# Antibody substitutions against a winged helix-turn-helix regulator

The target is a winged helix-turn-helix transcriptional regulator from the Terrabacteria group.

Target sequence: MPKRQDDVLSGVLNDVLADKIIEVIQNDPKITQVELVKILNIPYRSLQRKMDEMKDSGRIERIGGKRYGHWKINE

Starting antibody Fv, numbered sequentially along each chain: VH: EVQLVESGGGLVQPGGSLRLSCAASGFILLIDDTHWVRQSPGKGLEWVARILAIFGLIRYADSVKGRFTISADTSKNTAYLQMNSLRAEDTAIYYCSRQPRGPGPYLDYWGQGTLVTVSS VL: DIQMTQSPILLSASVGDRVTITCRASQDINNRLAWYQQRTNGSPRLLIYSTNKLHSGVPSRFSGSRSGTDFTLTISSLQPEDIADYYCQQYNRYPLTFGAGTKVEIK

This is the structural model for those sequences.
Amino acid sequence: MPKRQDDVLSGVLNDVLADKIIEVIQNDPKITQVELVKILNIPYRSLQRKMDEMKDSGRIERIGGKRYGHWKINE
Amino acid sequence: EVQLVESGGGLVQPGGSLRLSCAASGFILLIDDTHWVRQSPGKGLEWVARILAIFGLIRYADSVKGRFTISADTSKNTAYLQMNSLRAEDTAIYYCSRQPRGPGPYLDYWGQGTLVTVSS
Amino acid sequence: DIQMTQSPILLSASVGDRVTITCRASQDINNRLAWYQQRTNGSPRLLIYSTNKLHSGVPSRFSGSRSGTDFTLTISSLQPEDIADYYCQQYNRYPLTFGAGTKVEIK
Repeated sequence: MPKRQDDVLSGVLNDVLADKIIEVIQNDPKITQVELVKILNIPYRSLQRKMDEMKDSGRIERIGGKRYGHWKINE
Repeated sequence: EVQLVESGGGLVQPGGSLRLSCAASGFILLIDDTHWVRQSPGKGLEWVARILAIFGLIRYADSVKGRFTISADTSKNTAYLQMNSLRAEDTAIYYCSRQPRGPGPYLDYWGQGTLVTVSS
Repeated sequence: DIQMTQSPILLSASVGDRVTITCRASQDINNRLAWYQQRTNGSPRLLIYSTNKLHSGVPSRFSGSRSGTDFTLTISSLQPEDIADYYCQQYNRYPLTFGAGTKVEIK
């Protein structure tokens, strides 16, 4: 397993993923995680884990329920 | 140190095709969004297309959908705009630009532009 | 699509003057507004993002503000090198849209 460049790129990709999750939510606050997976073309568990991290750190917030709620971006 | 260099502009007849290139240096095009924006006297600045290669995220302005294709060759750190079925109203200076890391697509580096003229 | 209505189209002022350019969004865009400068024969240059945050290397005489959907770029004391066209751009939703521009010149 290549260690140096692939490891650095993975860290950068996590940052890029967070930025694009926010950009997509900004453009469509009612988007579901299922729809977001389709747009970003990443595994559902990876998206879910990343969004849980972003919720825990306070960057995003779910208002209302899973199905009929919306995302709020905390700047 | 960040540079974007457009090329491939020229004179072409209506209905013709042209491919623009955007050679990037100082950043990695695989992981940073690249946009095409055009400028004409009649319409001013007009956003055309966006690509983020790592996630396959592509968007087009309605005025170019079905006629233009944005793409990237990440091994060459270069983006492309394939323009087909060109019309007189596509005449403009075409810029490529970078969206910086972070949320929201404002554009922090722009190339010098390449002129596309569509005329009989 | 979100329209950005920019005024004035042409602004003539003297060196040292306070200059104000406005841009109105056709709907709420939060703070997601950028300002660009374009000098003659040049490319657009980012001045301000997020309504009022100066991009790196931009002189502090430039500032931005917002009241609802009305956005303002202010140059506190106009300098000769500020002669340019200025554009606003919203980035709240695709398609990204720009104002028609304001030409600033010395009278």

All structures and binding effects described here are computed estimates that await experimental confirmation.

## 1. VH L57Y and VL R32M

VH L57, in CDR-H2, rests against target K20, I39 and L40. VL R32, in CDR-L1, lies against and hydrogen-bonds to target Q26, and forms a salt bridge with E75.

The predicted verdict on this mutant is detrimental, and the starting design stays. No reliable binding arrangement emerges. Losing arginine's polar contacts is a plausible cause, but the two substitutions are not separated.

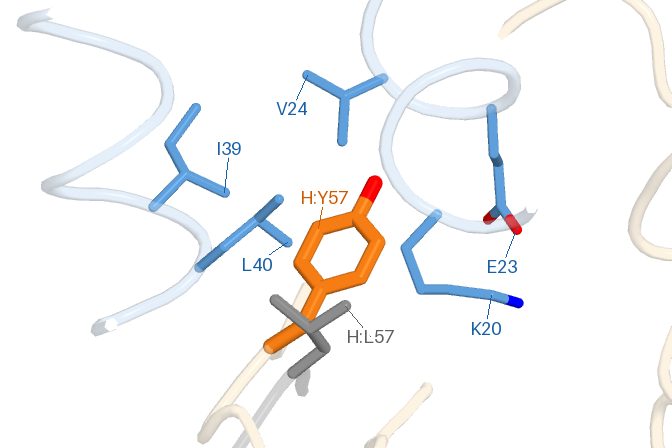
VH L57Y near target K20, E23, V24, I39 and L40, with the old side chain gray, the new one orange and target residues blue. In every panel, a dashed line is a polar contact in that particular model; a bond that most other predictions lack is treated as absent in the text.

## 2. VH I54V, VH L57Y and VL Y94W

VH I54 contacts target L13, and VH L57 meets K20, I39 and L40. VL Y94, in CDR-L3, hydrogen-bonds to target E23 and, through its backbone, to N27.

Under these substitutions, predicted affinity moves upward, and all three are carried forward. VH Y57 adds target V24 to leucine's contacts, while VH V54 only grazes L13 and V16. VL W94 gives up the E23 bond but keeps the backbone bond and lies against N27. VH F55 loses target K20, though its backbone and that of VH G56 now bond to N41. Broader aromatic packing may explain the gain, which belongs to the trio. Tyrosine's presence here points to VL R32M as the earlier liability.

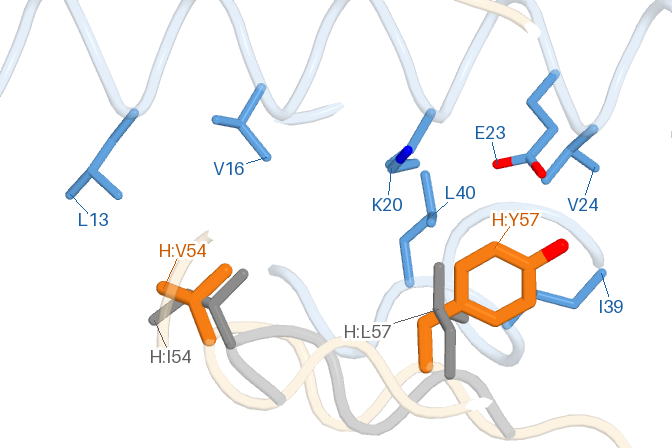
VH L57Y and I54V beside target L13, V16, K20, E23, V24, I39 and L40.

## 3. VH F55L, VH G102I and VL N92D

VH F55 covers target V16, L17 and I42 and bonds to N41 through its backbone. The backbone of VH G102, in CDR-H3, bonds to target D19. VL N92 brushes Q26 and N27.

If these substitutions are made, the target is expected to find the antibody a much looser partner, so none is kept. The complex cannot be modelled with confidence. Leucine may underfill the hydrophobic patch, or isoleucine may strain a loop suited to glycine, but no single cause is established.

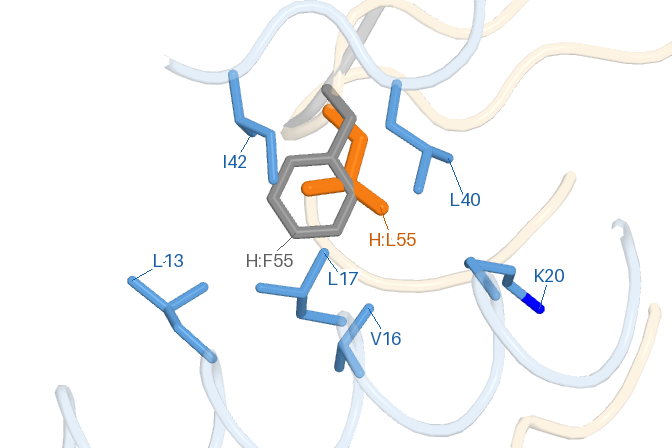
VH F55L laid onto the earlier design's pose, with target L13, V16, L17, K20, L40 and I42.

## 4. VH Y57W

VH Y57 sits against target K20, V24, I39 and L40.

Per the model, Y57W lowers affinity sharply, and tyrosine stays. Tryptophan keeps K20 and L40 and bonds to the L40 backbone, but loses V24 and I39. Both backbone bonds to target N41 disappear, as does the contact between VH F55 and I42. Gains elsewhere, VH I31 on target V12 and VL R32 with E75, do not compensate. The double ring is probably too bulky for this site and unsettles CDR-H2.

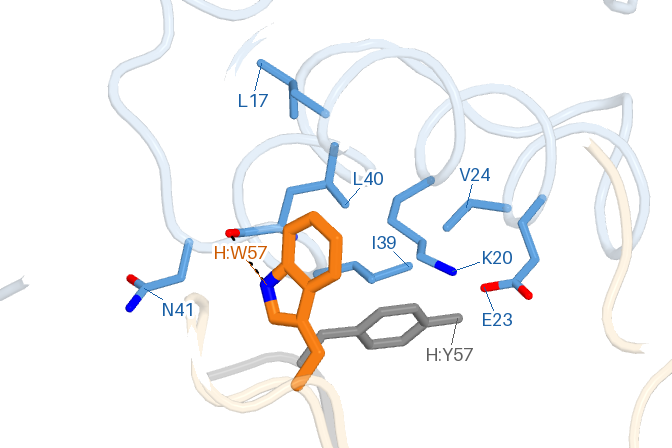
VH Y57W among target L17, K20, E23, V24, I39, L40 and N41.

## 5. VH R59H and VH G102A

VH R59, in CDR-H2, lightly touches target N27 and I39, while VH G102 makes its backbone bond to D19.

With this pair, predicted binding weakens, and both are dropped. VH H59 has no lasting contact, and VH A102 merely skims target D19. The two bonds to target N41 also vanish. Lost backbone hydrogen bonding is the likely cost, though neither substitution can be singled out.

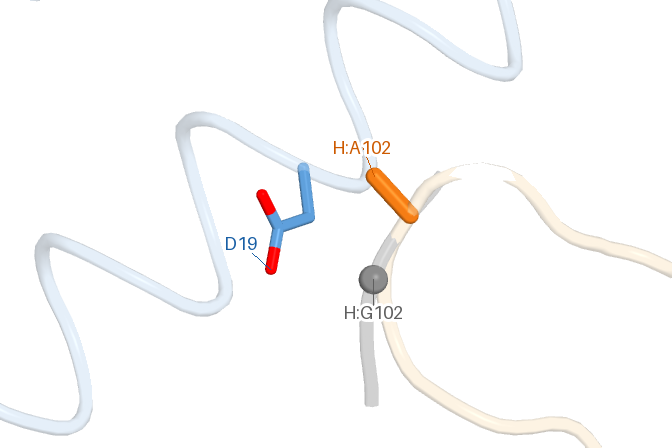
VH G102A next to target D19.

## 6. VH Q99E and VL R32L

VH Q99, in CDR-H3, is in marginal contact with target K20 and E23. VL R32 rests on and hydrogen-bonds to target Q26.

The computed verdict is strongly detrimental, and the best design so far stands. The antibody adopts a different pose, in which VH E99 forms a salt bridge with target K20 and VL L32 has no persistent partner. Both mutants that put a nonpolar residue at VL 32 lose ground, suggesting that Q26 needs a polar partner, although glutamate near target E23 could also be unfavorable.

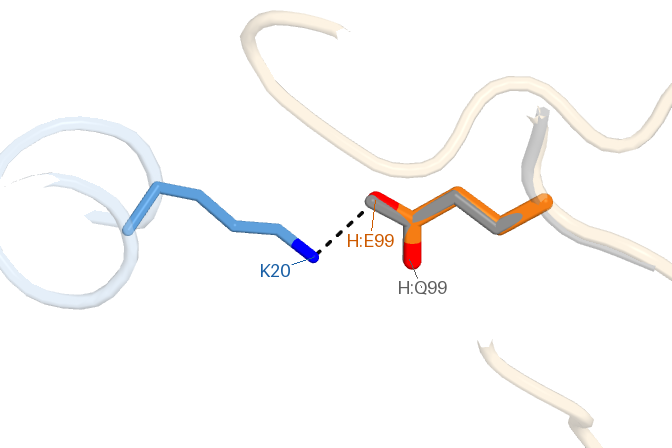
VH Q99E and target K20, with the old binder laid onto the new pose.

## 7. VH I31P, VH R59M and VH P105N

VH I31, in CDR-H1, grazes target V12, L13 and V16, and VH R59 grazes N27 and I39. VH P105, in CDR-H3, leans on target E23.

Under these changes, modelled affinity falls steeply, and none is retained. The pose shifts: VH P31 meets target V12, VH M59 meets N41, and VH N105 bonds to the I39 backbone. VH R50 trades its salt bridge with target E23 for bonds to the L40 and N41 backbone, and VH F55 loses its N41 bond. Moving prolines may reshape the loops, and the new contacts apparently cannot replace the old.

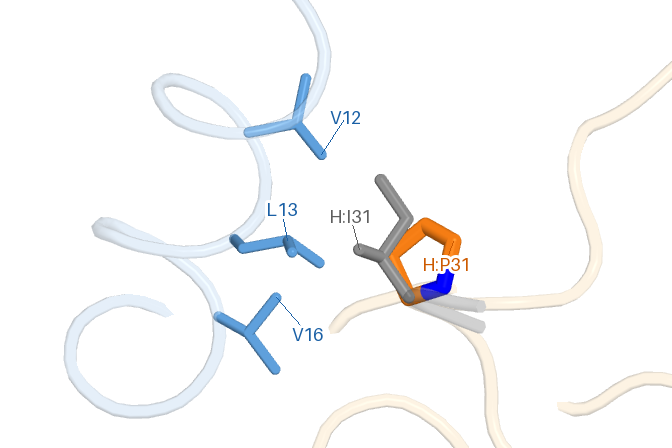
VH I31P near target V12, L13 and V16, with the old binder laid onto the new pose.

## 8. VH P103V

VH P103, in CDR-H3, makes no consistent contact with the target.

If valine is installed, the antibody is predicted to be a far looser partner, so proline remains. No dependable pose is found, and direct contacts do not explain the loss. Proline's ring restricts the backbone and may hold the loop in its binding shape.

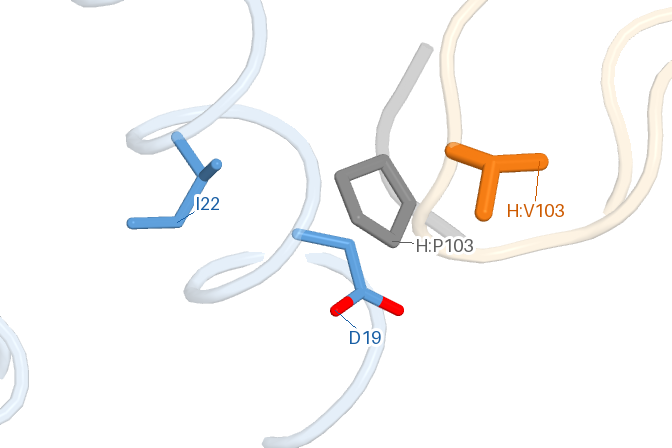
VH P103V near target D19 and I22.

## 9. VH G56M

The backbone of VH G56 hydrogen-bonds to target N41.

Per the model, G56M probably boosts affinity, and it joins the best design so far. Methionine keeps the backbone bond, and neighboring VH F55 regains contact with target K20. The new side chain adds no evident contact, so the benefit may be indirect, through the seating of CDR-H2.

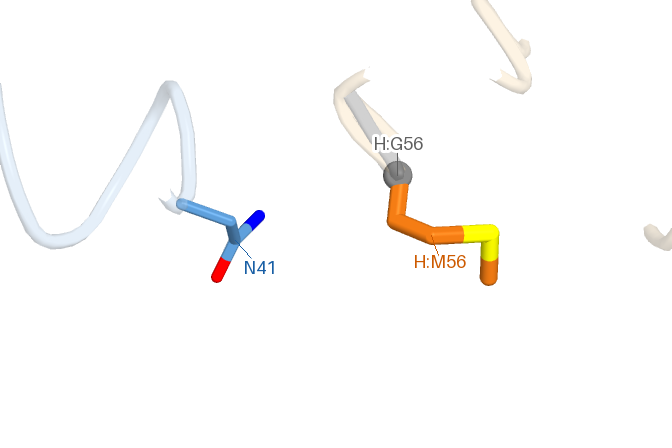
VH G56M beside target N41.

## 10. VL R93K

VL R93, in CDR-L3, bonds to the backbone of target Q26 and lies against N27.

With R93K, predicted binding holds about steady, and the substitution is not adopted. Lysine bonds to the backbone of target N27 instead. One long, positive hydrogen-bond donor seems able to stand in for the other.

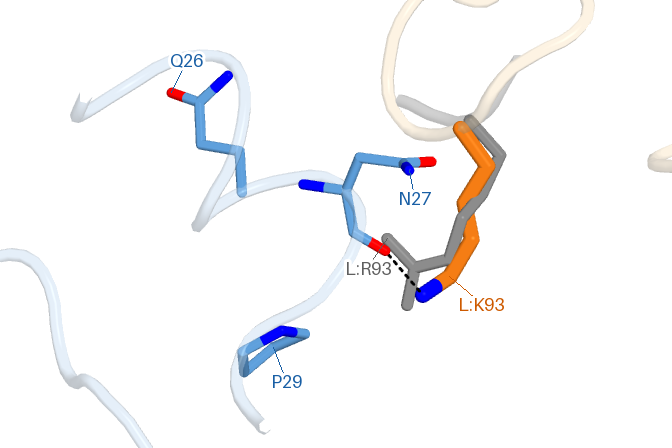
VL R93K near target Q26, N27 and P29.

## 11. VH I28L

VH I28, in CDR-H1, has no stable contact with the target.

The predicted verdict is essentially inconsequential, and isoleucine stays. Leucine also remains clear of the target, so exchanging these similar side chains presumably leaves the interface undisturbed.

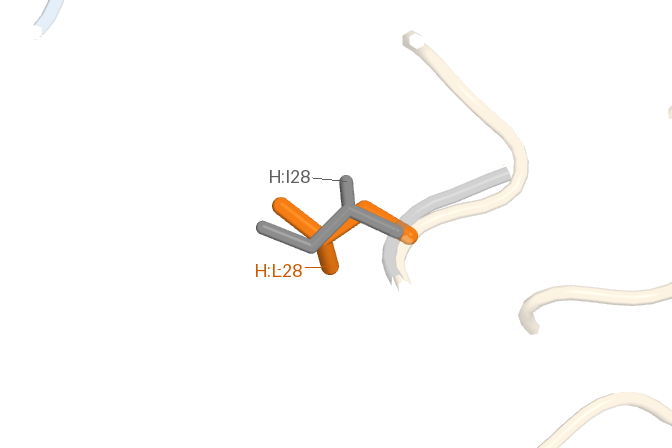
VH I28L, with no target residue close enough to be drawn.

## 12. VH L52M and VH F55D

VH L52, in CDR-H2, contacts target K20. VH F55 now spans target V16, L17, K20, L40 and I42, with its backbone bonded to N41.

Under this pair, computed affinity drops greatly, and both are discarded. The mutant has no trustworthy pose. Burying a charged aspartate against a hydrophobic patch would be costly and is the likelier cause, although L52M may contribute.

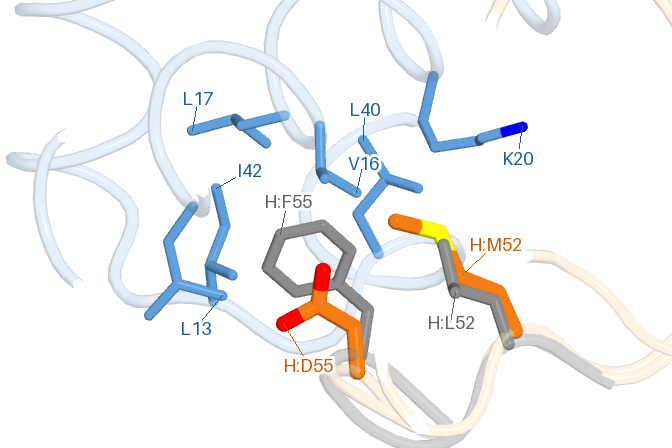
VH F55D and L52M laid onto the earlier design's pose, with target L13, V16, L17, K20, L40 and I42.

## 13. VL N92D

VL N92 makes only glancing contact with target Q26 and N27.

If N92D is introduced alone, the target is expected to find a looser partner, so asparagine is kept. Aspartate touches the same residues just as lightly, but VL R93 loses its contacts with both. The negative charge may draw that arginine away from the target. It may also account for part of the loss in mutant 3.

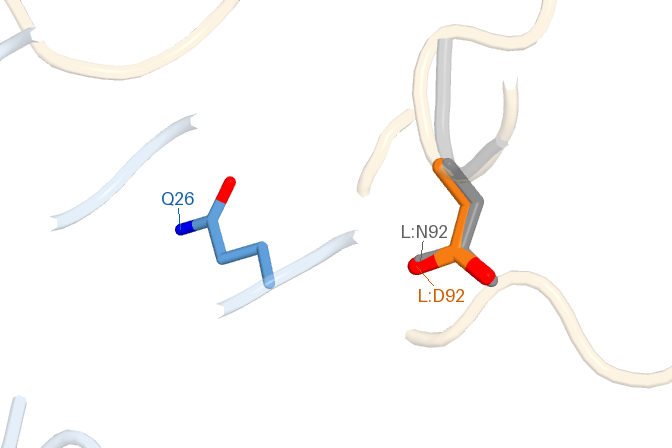
VL N92D beside target Q26.

## 14. VH G104T and VL R93K

VH G104, in CDR-H3, has no sustained target contact. VL R93 bonds to the target Q26 backbone and rests on N27.

Per the model, this pair probably raises affinity, and both are carried forward. VL K93 again bonds to the target N27 backbone. VH T104 only brushes E23, but its loop rearranges: VH P103 settles on target D19 and E23, and the VH G102 backbone bond moves from D19 to K20. VH P105 leaves E23, and VH F55 leaves K20. Because R93K alone is about neutral in the same background, G104T probably drives the gain by reseating CDR-H3.

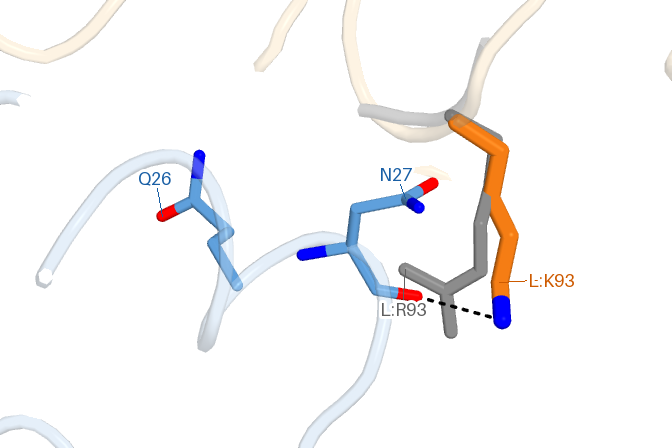
VL R93K near target Q26 and N27.

## 15. VH L52F

VH L52 lies against target K20.

With L52F, predicted binding weakens greatly, and leucine stays. Phenylalanine reaches target V16 as well as K20, and VH F55 regains K20, so the contacts do not explain the decline. The ring may crowd the surroundings of K20, which also pairs with VH D33.

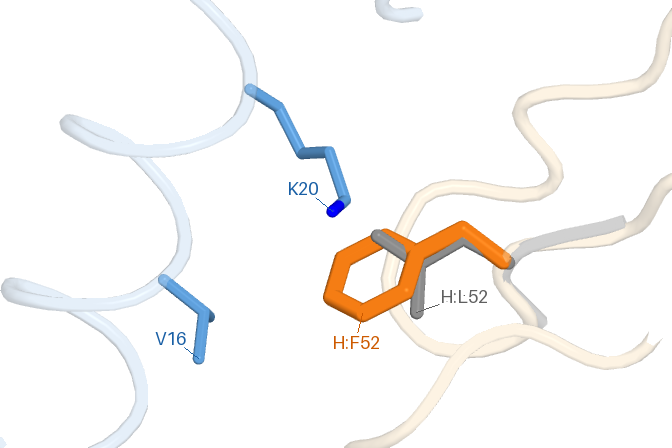
VH L52F beside target V16 and K20.

## What the predictions favor

The best design overall is mutant 14, carrying VH I54V, G56M, L57Y and G104T with VL R93K and Y94W. Its interface is modelled with confidence, and its predicted binding is far better than that of the starting antibody.

Final sequence: VH: EVQLVESGGGLVQPGGSLRLSCAASGFILLIDDTHWVRQSPGKGLEWVARILAVFMYIRYADSVKGRFTISADTSKNTAYLQMNSLRAEDTAIYYCSRQPRGPTPYLDYWGQGTLVTVSS VL: DIQMTQSPILLSASVGDRVTITCRASQDINNRLAWYQQRTNGSPRLLIYSTNKLHSGVPSRFSGSRSGTDFTLTISSLQPEDIADYYCQQYNKWPLTFGAGTKVEIK

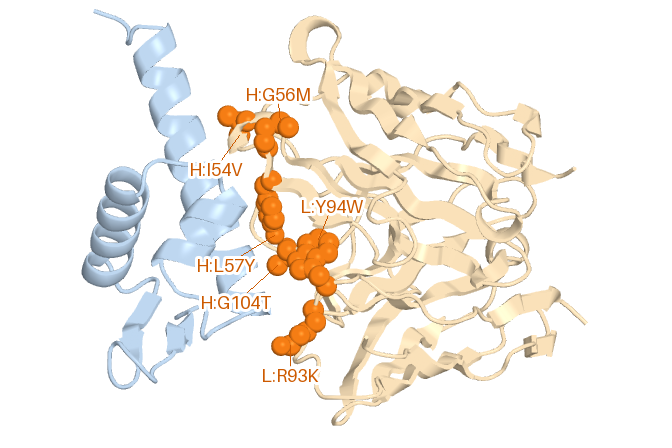
The whole final complex, with the target pale blue, the binder pale orange and side chains that differ from the start as orange spheres.

On the target's hydrophobic surface, the predictions favor closely fitted CDR-H2 side chains: phenylalanine at VH 55 over V16, L17, L40 and I42, tyrosine at VH 57 over K20, V24, I39 and L40, and leucine at VH 52 against K20. The backbone at VH 55 and 56 bonds to target N41, with methionine preferred to glycine at 56.

Target K20 and E23 form salt bridges with VH D33 and R50, respectively, and E23 also accepts hydrogen bonds from VH Y57 and Q99. CDR-H3 fares best with glycine, proline and threonine at VH 102 to 104, which places the proline on target D19, I22 and E23. Around target Q26, N27 and E75, the favored residues are arginine at VL 32, lysine or arginine at VL 93, and tryptophan at VL 94, the last tested only with other changes.

The predictions argue against larger rings at VH 52 or 57, valine at VH 103 and aspartate at VL 92. On the weaker evidence of combined substitutions, they also discourage replacing VH F55, VH G102 or VL R32.